# Mutating a minibinder against an Alteromonas outer membrane beta-barrel protein

The target is an outer membrane beta-barrel protein from Alteromonas, possibly a single domain of it.

Target sequence: MLKAKIQWLALGLLVCWSVSNAQATENMYAVISAGYADSEFAQYSGGSVAYKLAIGYEIHRQWYIEGGYQRLASDEADAGDLLIGLEGDALFISALGKASAREGELFYRLGAMRADLSGYRLESSTCDNAPCTVETAYDDGIFAGVIGIGFDWYVGLNTMVRFEVEHISGEDSFQSNAAYLGFRYNFN

Starting binder sequence: DKKEIEFNLSIDADDDDDAFEEAEEFLKERLGPNSGLYQIVLQALPEILGRSHGTFTVRAKDANGNTYEVTFVRDGDRLTITYRKTTN

Predicted complex (target, then binder):
């Protein structure tokens, strides 16, 4: 009973919020994406879930700019007594060239980012003839470039679904390939 | 009470071979040539010498509660190695 009342309250708030959001004519949009990235940095590599949040602006009829936040979540490889992780997050800015089609918009991306990358491993060893646990950690802030290609499908009046593939390459031999599935909301 | 010992080495990393030898000798004297911790710390040294910036930290805790920390900081041609040991 109490859970059902909370659920109806949450639904009611969501509906009220949705009705009040028709406003701007500024050709802005937001994108939330999730996907999978295969990244390499120093001696650390692995695939991970990735997230991206972006705000976009139409600068010109065929040109958009996006800025946002991107997280490369780590995926831990366990091989006996060795744990390896790679984590990262970045702020980015990109230019998108777009071409219209019947079903949506094809786009390509060229951008830059500032990424904070961390790697770590844990292993058992000896310290002065006694057993010890050793943690090795690496941290670096890097600049990277990104290229991408994707498609935004029309699925509603102000809503689109995005598929995008990206390649990121940066300092210290950082490389990442990712695929994203996202939701785009146009504020107009 | 806890006791803390700290040693620092700052070296010019223009010549990787000379830098490696200096760092190896510093670490060998502090960590002991036969410890597993020393071997793990040596694995990090070539990697940080091959980069222009970054931080590499190795932390260990033994069964007696002693802690060991080695930090490599690379900033351009400068490599700084800090060894810190805290004993219970």
């Amino acid at each position: 009973m109490l859970k059902a009342k909370i659920q109806w309250l949450a639904l009611g708030l969501l509906v009220c919020w949705s009705v009040s959001n028709a406003q701007a004519t500024e050709n802005m949009y937001a994108v939330i994406s999730a996907g999978y990235a295969d990244s390499e940095f120093a001696q650390y590599s692995g695939g991970s879930v990735a997230y991206k949040l972006a705000i976009g602006y139409e600068i010109h009829r065929q040109w958009y700019i996006e800025g946002g936040y991107q997280r490369l979540a780590s995926d831990e490889a366990d091989a006996g007594d060795l744990l390896i992780g790679l984590e990262g997050d970045a702020l980015f800015i990109s230019a998108l060239g777009k071409a219209s089609a019947r079903e949506g918009e094809l786009f390509y991306r060229l951008g830059a980012m500032r990424a904070d990358l961390s790697g770590y491993r844990l292993e058992s060893s000896t310290c002065d003839n006694a057993p010890c646990t050793v943690e090795t950690a690496y941290d670096d802030g890097i600049f990277a470039g990104v290229i991408g290609i994707g498609f935004d499908w029309y699925v509603g009046l102000n809503t689109m679904v995005r598929f995008e593939v990206e390649h990121i390459s940066g300092e210290d031999s950082f490389q990442s390939n990712a695929a994203y599935l996202g939701f785009r909301y146009n504020f107009n | 009470d806890k006791k803390e010992i700290e040693f620092n080495l700052s070296i010019d990393a223009d010549d990787d071979d000379d830098a490696f030898e200096e760092a190896e000798e510093f670490l060998k004297e502090r960590l002991g040539p036969n410890s597993g911790l020393y071997q793990i710390v040596l694995q990090a040294l070539p990697e940080i010498l091959g980069r222009s910036h970054g931080t590499f930290t190795v932390r260990a805790k033994d069964a007696n509660g002693n802690t060991y920390e080695v930090t490599f900081v690379r900033d351009g041609d400068r490599l700084t190695i800090t060894y810190r040991k805290t004993t219970n």

All structures here are computer models, and every effect on binding is predicted from them rather than measured.

## 1. Binder position 37

Problem. L37, in helix 2, rests against target C127 and V134 and shares a backbone hydrogen bond with target T126. What does L to Y at position 37 do?

Solution. The variant is predicted to bind better and becomes the reference, the best design so far. Y37 keeps the same partners, and binder G36 gains a hydrogen bond to target S125. The larger ring may cover this nonpolar patch more fully.

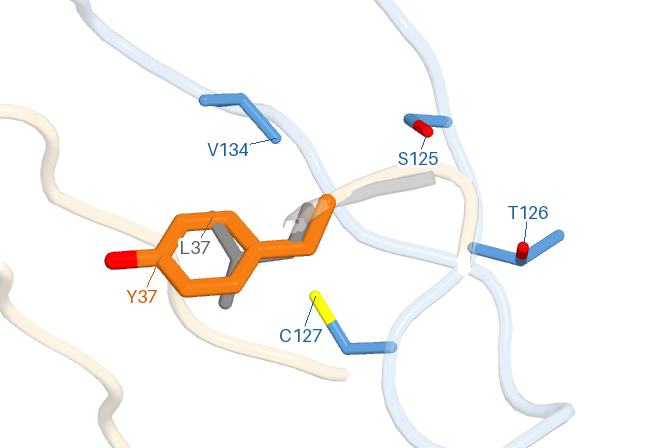
L to Y at position 37 (old side chain gray, new orange), with target S125, T126, C127 and V134 in blue. Dashes in these pictures mark polar contacts in a single prediction; the description keeps to bonds found in a majority of the models.

## 2. Binder position 68

Problem. Y68, in strand 3, lies against target C127 and hydrogen-bonds to target D128. How does Y to R at position 68 fare?

Solution. It is predicted to be tolerated, without gain, so the reference stays. R68 forms a salt bridge with target D128 while binder K85 loses its own, perhaps an even exchange.

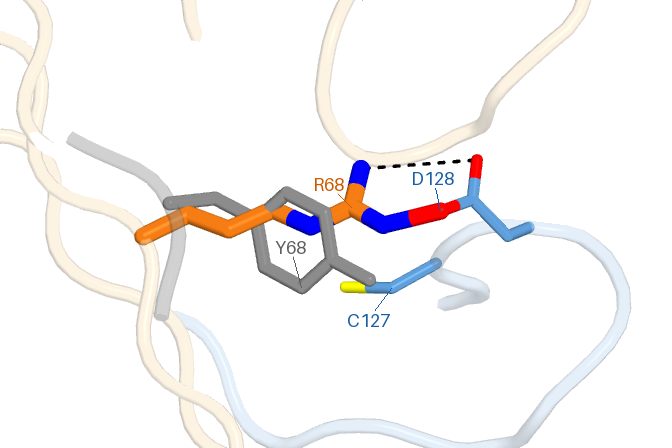
Y to R at position 68, beside target C127 and D128.

## 3. Binder positions 47, 51 and 73

Problem. Helix residue E47 pairs with target R121, loop residue R51 contacts target F41 and D172, and V73 has no lasting partner. What follows from E to Q at position 47, R to M at 51 and V to I at 73?

Solution. The combination is computed to be favorable and becomes the reference. Q47 meets target Q43, M51 lies along target D140 and D172, and I73 stays uninvolved. Neither new contact needs a charge, but no mutation can be credited individually.

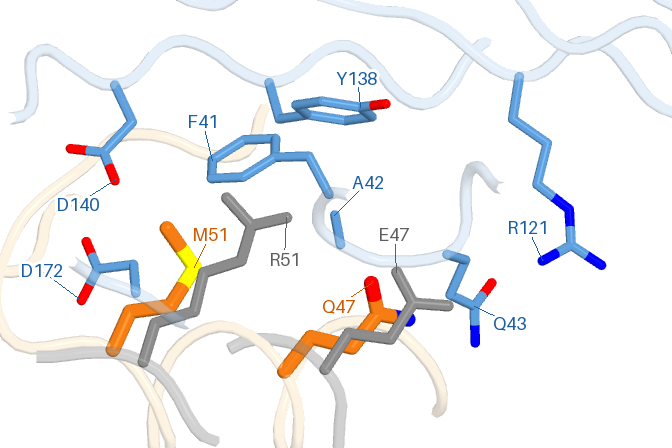
R to M at position 51 and E to Q at 47, near target F41, Q43, R121, D140 and D172.

## 4. Binder position 53

Problem. H53, in strand 2, hydrogen-bonds to target D140, E171 and the G141 backbone, and touches target I142. What about H to D at position 53?

Solution. The variant is predicted to bind worse and is dropped. D53 only grazes target D140. A short, negative side chain probably suits these acidic neighbors poorly.

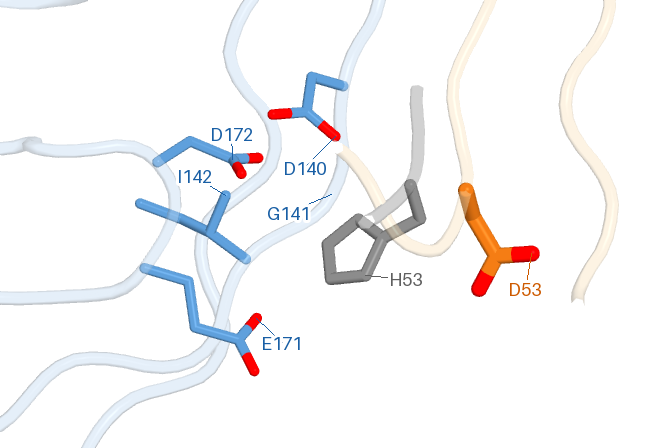
H to D at position 53, among target D140, G141, I142, E171 and D172.

## 5. Binder positions 37, 47 and 59

Problem. Y37 covers target C127 and V134, Q47 touches target Q43, and R59, in strand 2, forms a salt bridge with target E135. How do Y to V at position 37, Q to E at 47 and R to N at 59 fare?

Solution. Together they are predicted to be very damaging, and the reference stands. V37 and E47 make only glancing contacts, and N59 keeps the backbone bond to target E135 without the salt bridge. Lost bulk and lost charge pairing may both matter.

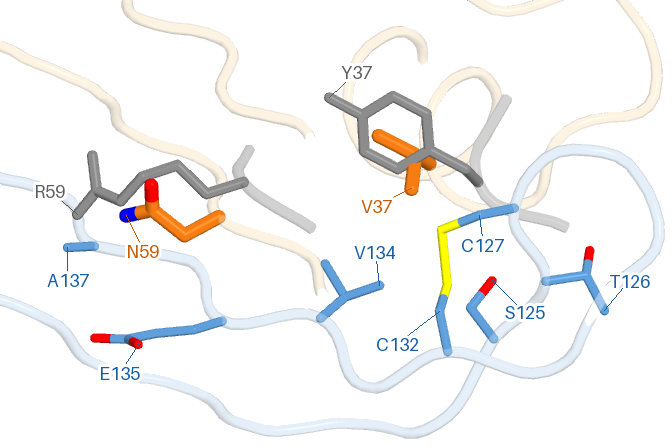
Y to V at position 37 and R to N at 59, near target T126, C127, V134 and E135.

## 6. Binder position 37

Problem. Y37 still sits against target C127 and V134. What does Y to L at position 37 do in the present reference?

Solution. This reversal is computed to be strongly unfavorable, so tyrosine stays. L37 reaches the same partners, though binder R59 loses its salt bridge to target E135. The result supports a preference for the larger ring, but the contacts do not explain so large a drop.

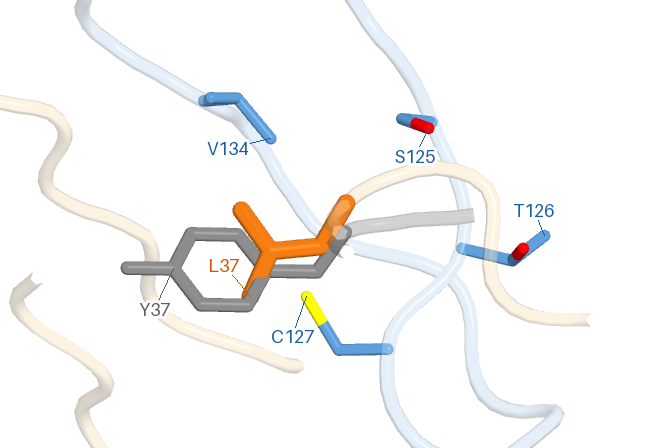
Y to L at position 37, beside target S125, T126, C127 and V134.

## 7. Binder positions 52, 58 and 59

Problem. The backbone of loop residue S52 bonds to target D172, V58 in strand 2 touches target T136, and R59 pairs with target E135. What follows from S to D at position 52, V to E at 58 and R to A at 59?

Solution. The variant is predicted to bind far worse and is discarded. It cannot be placed reliably on the target, so its contacts are unknown. Adding acids and removing a positive charge plausibly causes repulsion from this acidic surface.

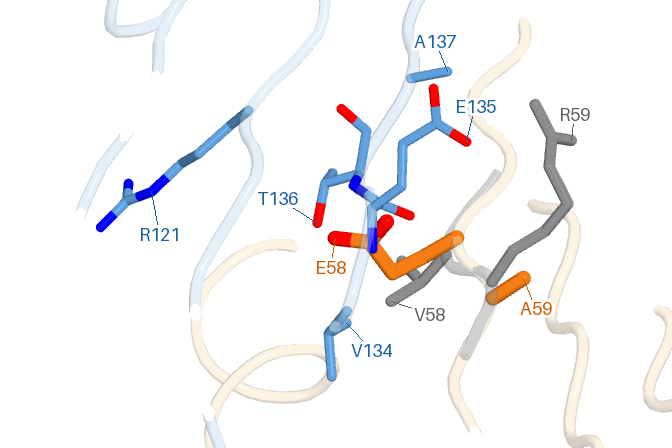
R to A at position 59 and V to E at 58, overlaid on the reference's pose near target E135 and T136.

## 8. Binder positions 53, 58 and 62

Problem. Along strand 2, H53 bonds to target D140 and E171, V58 touches target T136, and D62 skims target C127. What about H to K at position 53, V to A at 58 and D to N at 62?

Solution. The set is predicted to be severely damaging and is not kept. K53 forms salt bridges with target D140, E171 and D172, and N62 bonds to the target C127 backbone. However, A58 hardly reaches the target, and binder G36 trades its bonds to target S125 and T126 for one to D128. The new charge pairs apparently cannot offset the other changes.

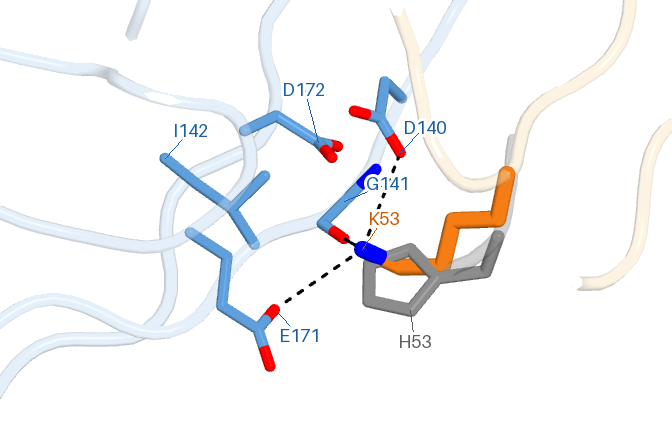
H to K at position 53, near target D140, E171 and D172.

## 9. Binder positions 54, 56 and 62

Problem. In strand 2, G54 skims target D139 and D140, F56 rests against target Y138, and D62 grazes target C127. How do G to S at position 54, F to W at 56 and D to M at 62 fare?

Solution. They are predicted to be advantageous, and the variant becomes the reference. S54 hydrogen-bonds to the target D139 backbone, W56 spreads across target A42, Q43, T136 and Y138, and M62 settles against target C127. Fuller coverage probably helps, though the contributions cannot be separated.

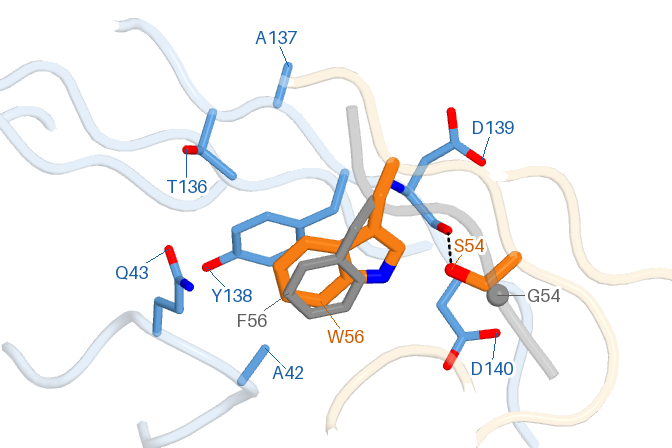
F to W at position 56 and G to S at 54, near target A42, Q43, T136, Y138 and D139.

## 10. Binder position 44

Problem. A44, in helix 2, just brushes target Q43. What does A to R at position 44 do?

Solution. The mutation is computed to be unfavorable, so alanine remains. R44 gains a salt bridge to target E123 and a hydrogen bond to target T136, but presses against the positive target R121. Binder W56 also loses touch with target Q43. Repulsion and crowding may outweigh the gains.

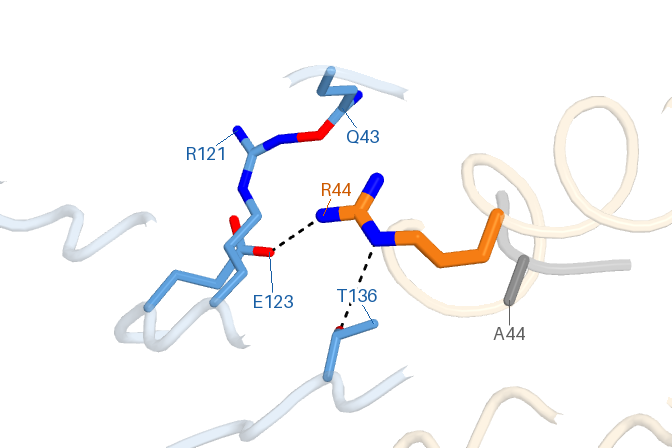
A to R at position 44, among target Q43, R121, E123 and T136.

## 11. Binder positions 15, 53 and 61

Problem. Loop residue D15 has no regular partner, H53 now only skims target D139 through G141, and K61 pairs backbones with target T133. What follows from D to S at position 15, H to D at 53 and K to T at 61?

Solution. The variant is predicted to bind worse and is set aside. S15 stays uninvolved, T61 keeps the backbone bond, and D53 makes only faint contacts. Aspartate beside target acids is the likeliest cause, given variant 4.

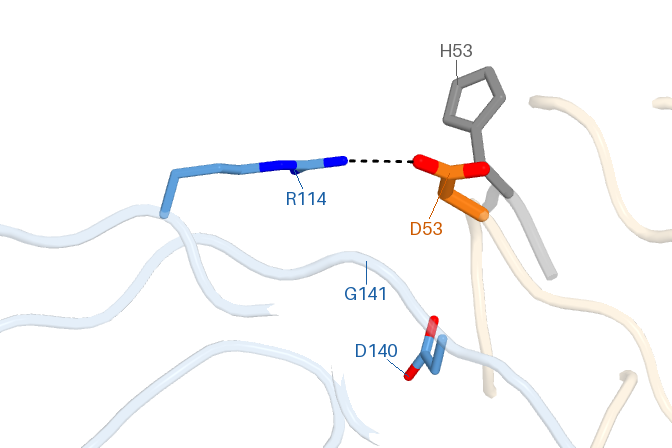
H to D at position 53, near target R114, D140 and G141.

## 12. Binder positions 32, 61 and 68

Problem. Loop residue G32 has no stable contact, K61 pairs backbones with target T133, and Y68 meets target C127 and D128. What about G to N at position 32, K to T at 61 and Y to Q at 68?

Solution. Predicted binding is about the same, and the reference is unchanged. N32 brushes target D128, Q68 brushes target C127, and T61 preserves the backbone bond. As variant 2 suggests, the ring at 68 seems dispensable.

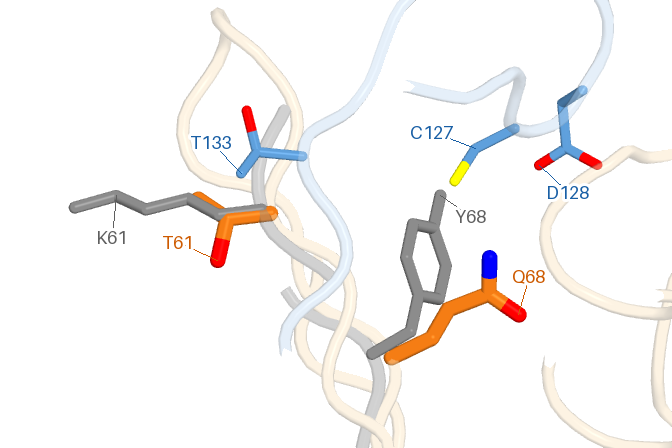
K to T at position 61 and Y to Q at 68, beside target C127, D128 and T133.

## 13. Binder positions 14, 44 and 54

Problem. Loop residue D14 lacks a consistent partner, A44 brushes target Q43, and S54 bonds to the target D139 backbone. How do D to K at position 14, A to S at 44 and S to A at 54 fare?

Solution. The trio is computed to be highly unfavorable and is dropped. K14 and S44 hold no lasting contacts. A54 touches target D140 but lacks serine's hydrogen bond, and binder G36 and Y37 lose their bonds to target T126. The missing hydroxyl may contribute, but it is not tested alone.

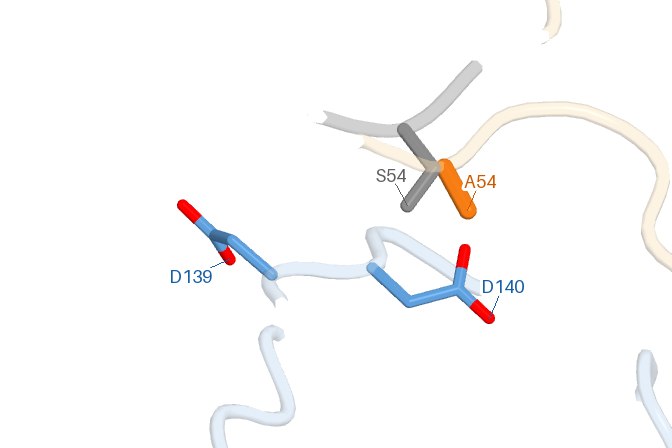
S to A at position 54, beside target D139 and D140.

## 14. Binder positions 37, 51 and 56

Problem. Y37 covers target C127 and V134, M51 touches target F41 and D172, and W56 spans target A42, Q43, T136 and Y138. What follows from Y to A at position 37, M to N at 51 and W to E at 56?

Solution. Far worse binding is predicted, and the reference holds. The model finds no dependable binding arrangement, probably because so much nonpolar surface disappears at once.

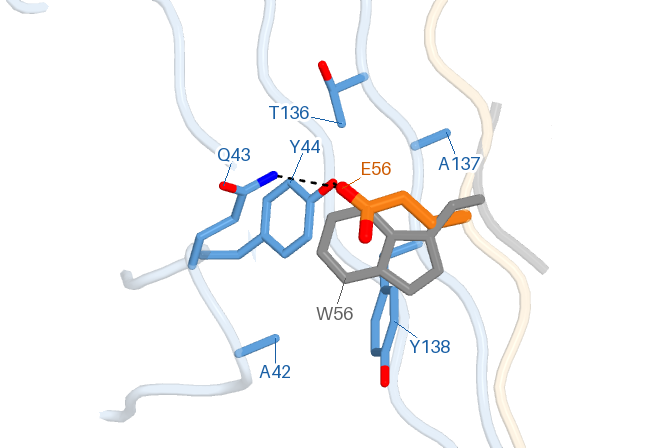
W to E at position 56, near target A42, Q43, T136 and Y138.

## 15. Binder positions 51, 55 and 59

Problem. M51 touches target F41 and D172, T55 pairs backbones with target D139, and R59 forms its salt bridge with target E135. What about M to S at position 51, T to I at 55 and R to K at 59?

Solution. The combination is predicted to be damaging and is not carried forward. I55 and K59 retain their backbone bonds, but the salt bridge goes, and S51 no longer reaches target F41. Binder S54 also loses its bond to target D139. The shorter side chain at 51 may be partly responsible.

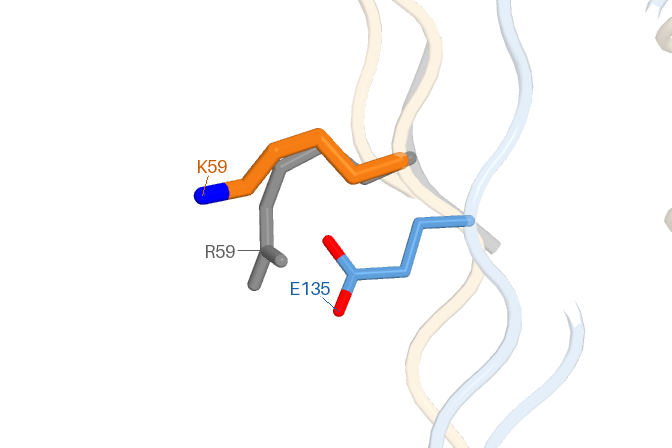
R to K at position 59, beside target E135.

## 16. Binder positions 57, 59 and 62

Problem. T57 pairs backbones with target A137, R59 pairs with target E135, and M62 rests against target C127. How do T to V at position 57, R to K at 59 and M to Y at 62 fare?

Solution. They are predicted to be tolerated, with no clear gain, so the reference stays. V57 and K59 keep their backbone bonds, and Y62 covers target C127 and D128. The salt bridge and some contacts of binder G36 and Y37 disappear, so these appear individually expendable, or else are compensated here.

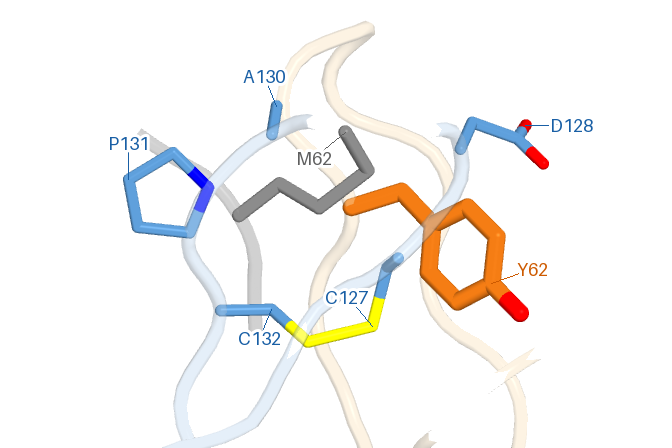
M to Y at position 62, near target C127, D128, A130, P131 and C132.

## The resulting design

The best design overall is variant 9, which accumulates the mutations of variants 1, 3 and 9. It is predicted to bind far better than the starting binder, with a confidently modelled interface.

Final binder sequence: DKKEIEFNLSIDADDDDDAFEEAEEFLKERLGPNSGYYQIVLQALPQILGMSHSTWTVRAKMANGNTYEVTFIRDGDRLTITYRKTTN

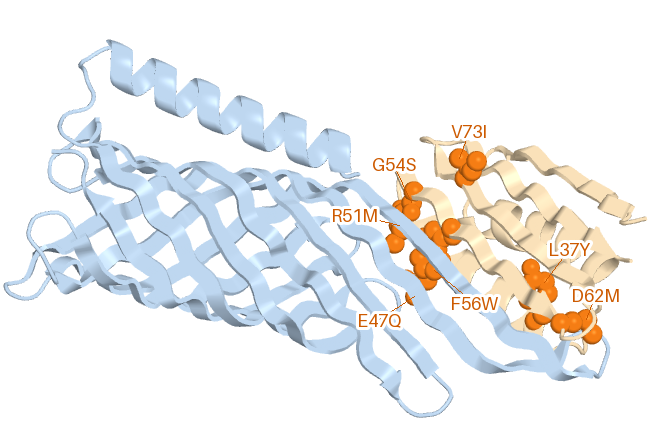
The final complex, with the target pale blue, the binder pale orange and side chains that differ from the start as orange spheres.

## What this target wants from a binder

The predictions favor a binder strand that pairs with the target's strand, joining binder positions 55, 57, 59 and 61 to target D139, A137, E135 and T133. These backbone bonds survive several side-chain substitutions. Alongside, binder G36 hydrogen-bonds to target S125 and T126, and binder I40 rests against target E123 and V134.

The clearest side-chain preference is for tyrosine at binder position 37, over target C127 and V134. Favorable combinations also support tryptophan at 56 against target Y138 and its neighbors, serine at 54 bonding to the target backbone, and methionine at 51 and 62. Position 68 is permissive, and lysine at 59 is tolerated in one combination.

The predictions disfavor aspartate at 53 among the target's acids and arginine at 44 beside target R121. Combinations that shrink 37, 51 or 56, or replace V58 with alanine or glutamate, also fare poorly. In these models, added salt bridges do not guarantee a gain, while broad, well-fitting side chains beside the paired strands are the more promising choice.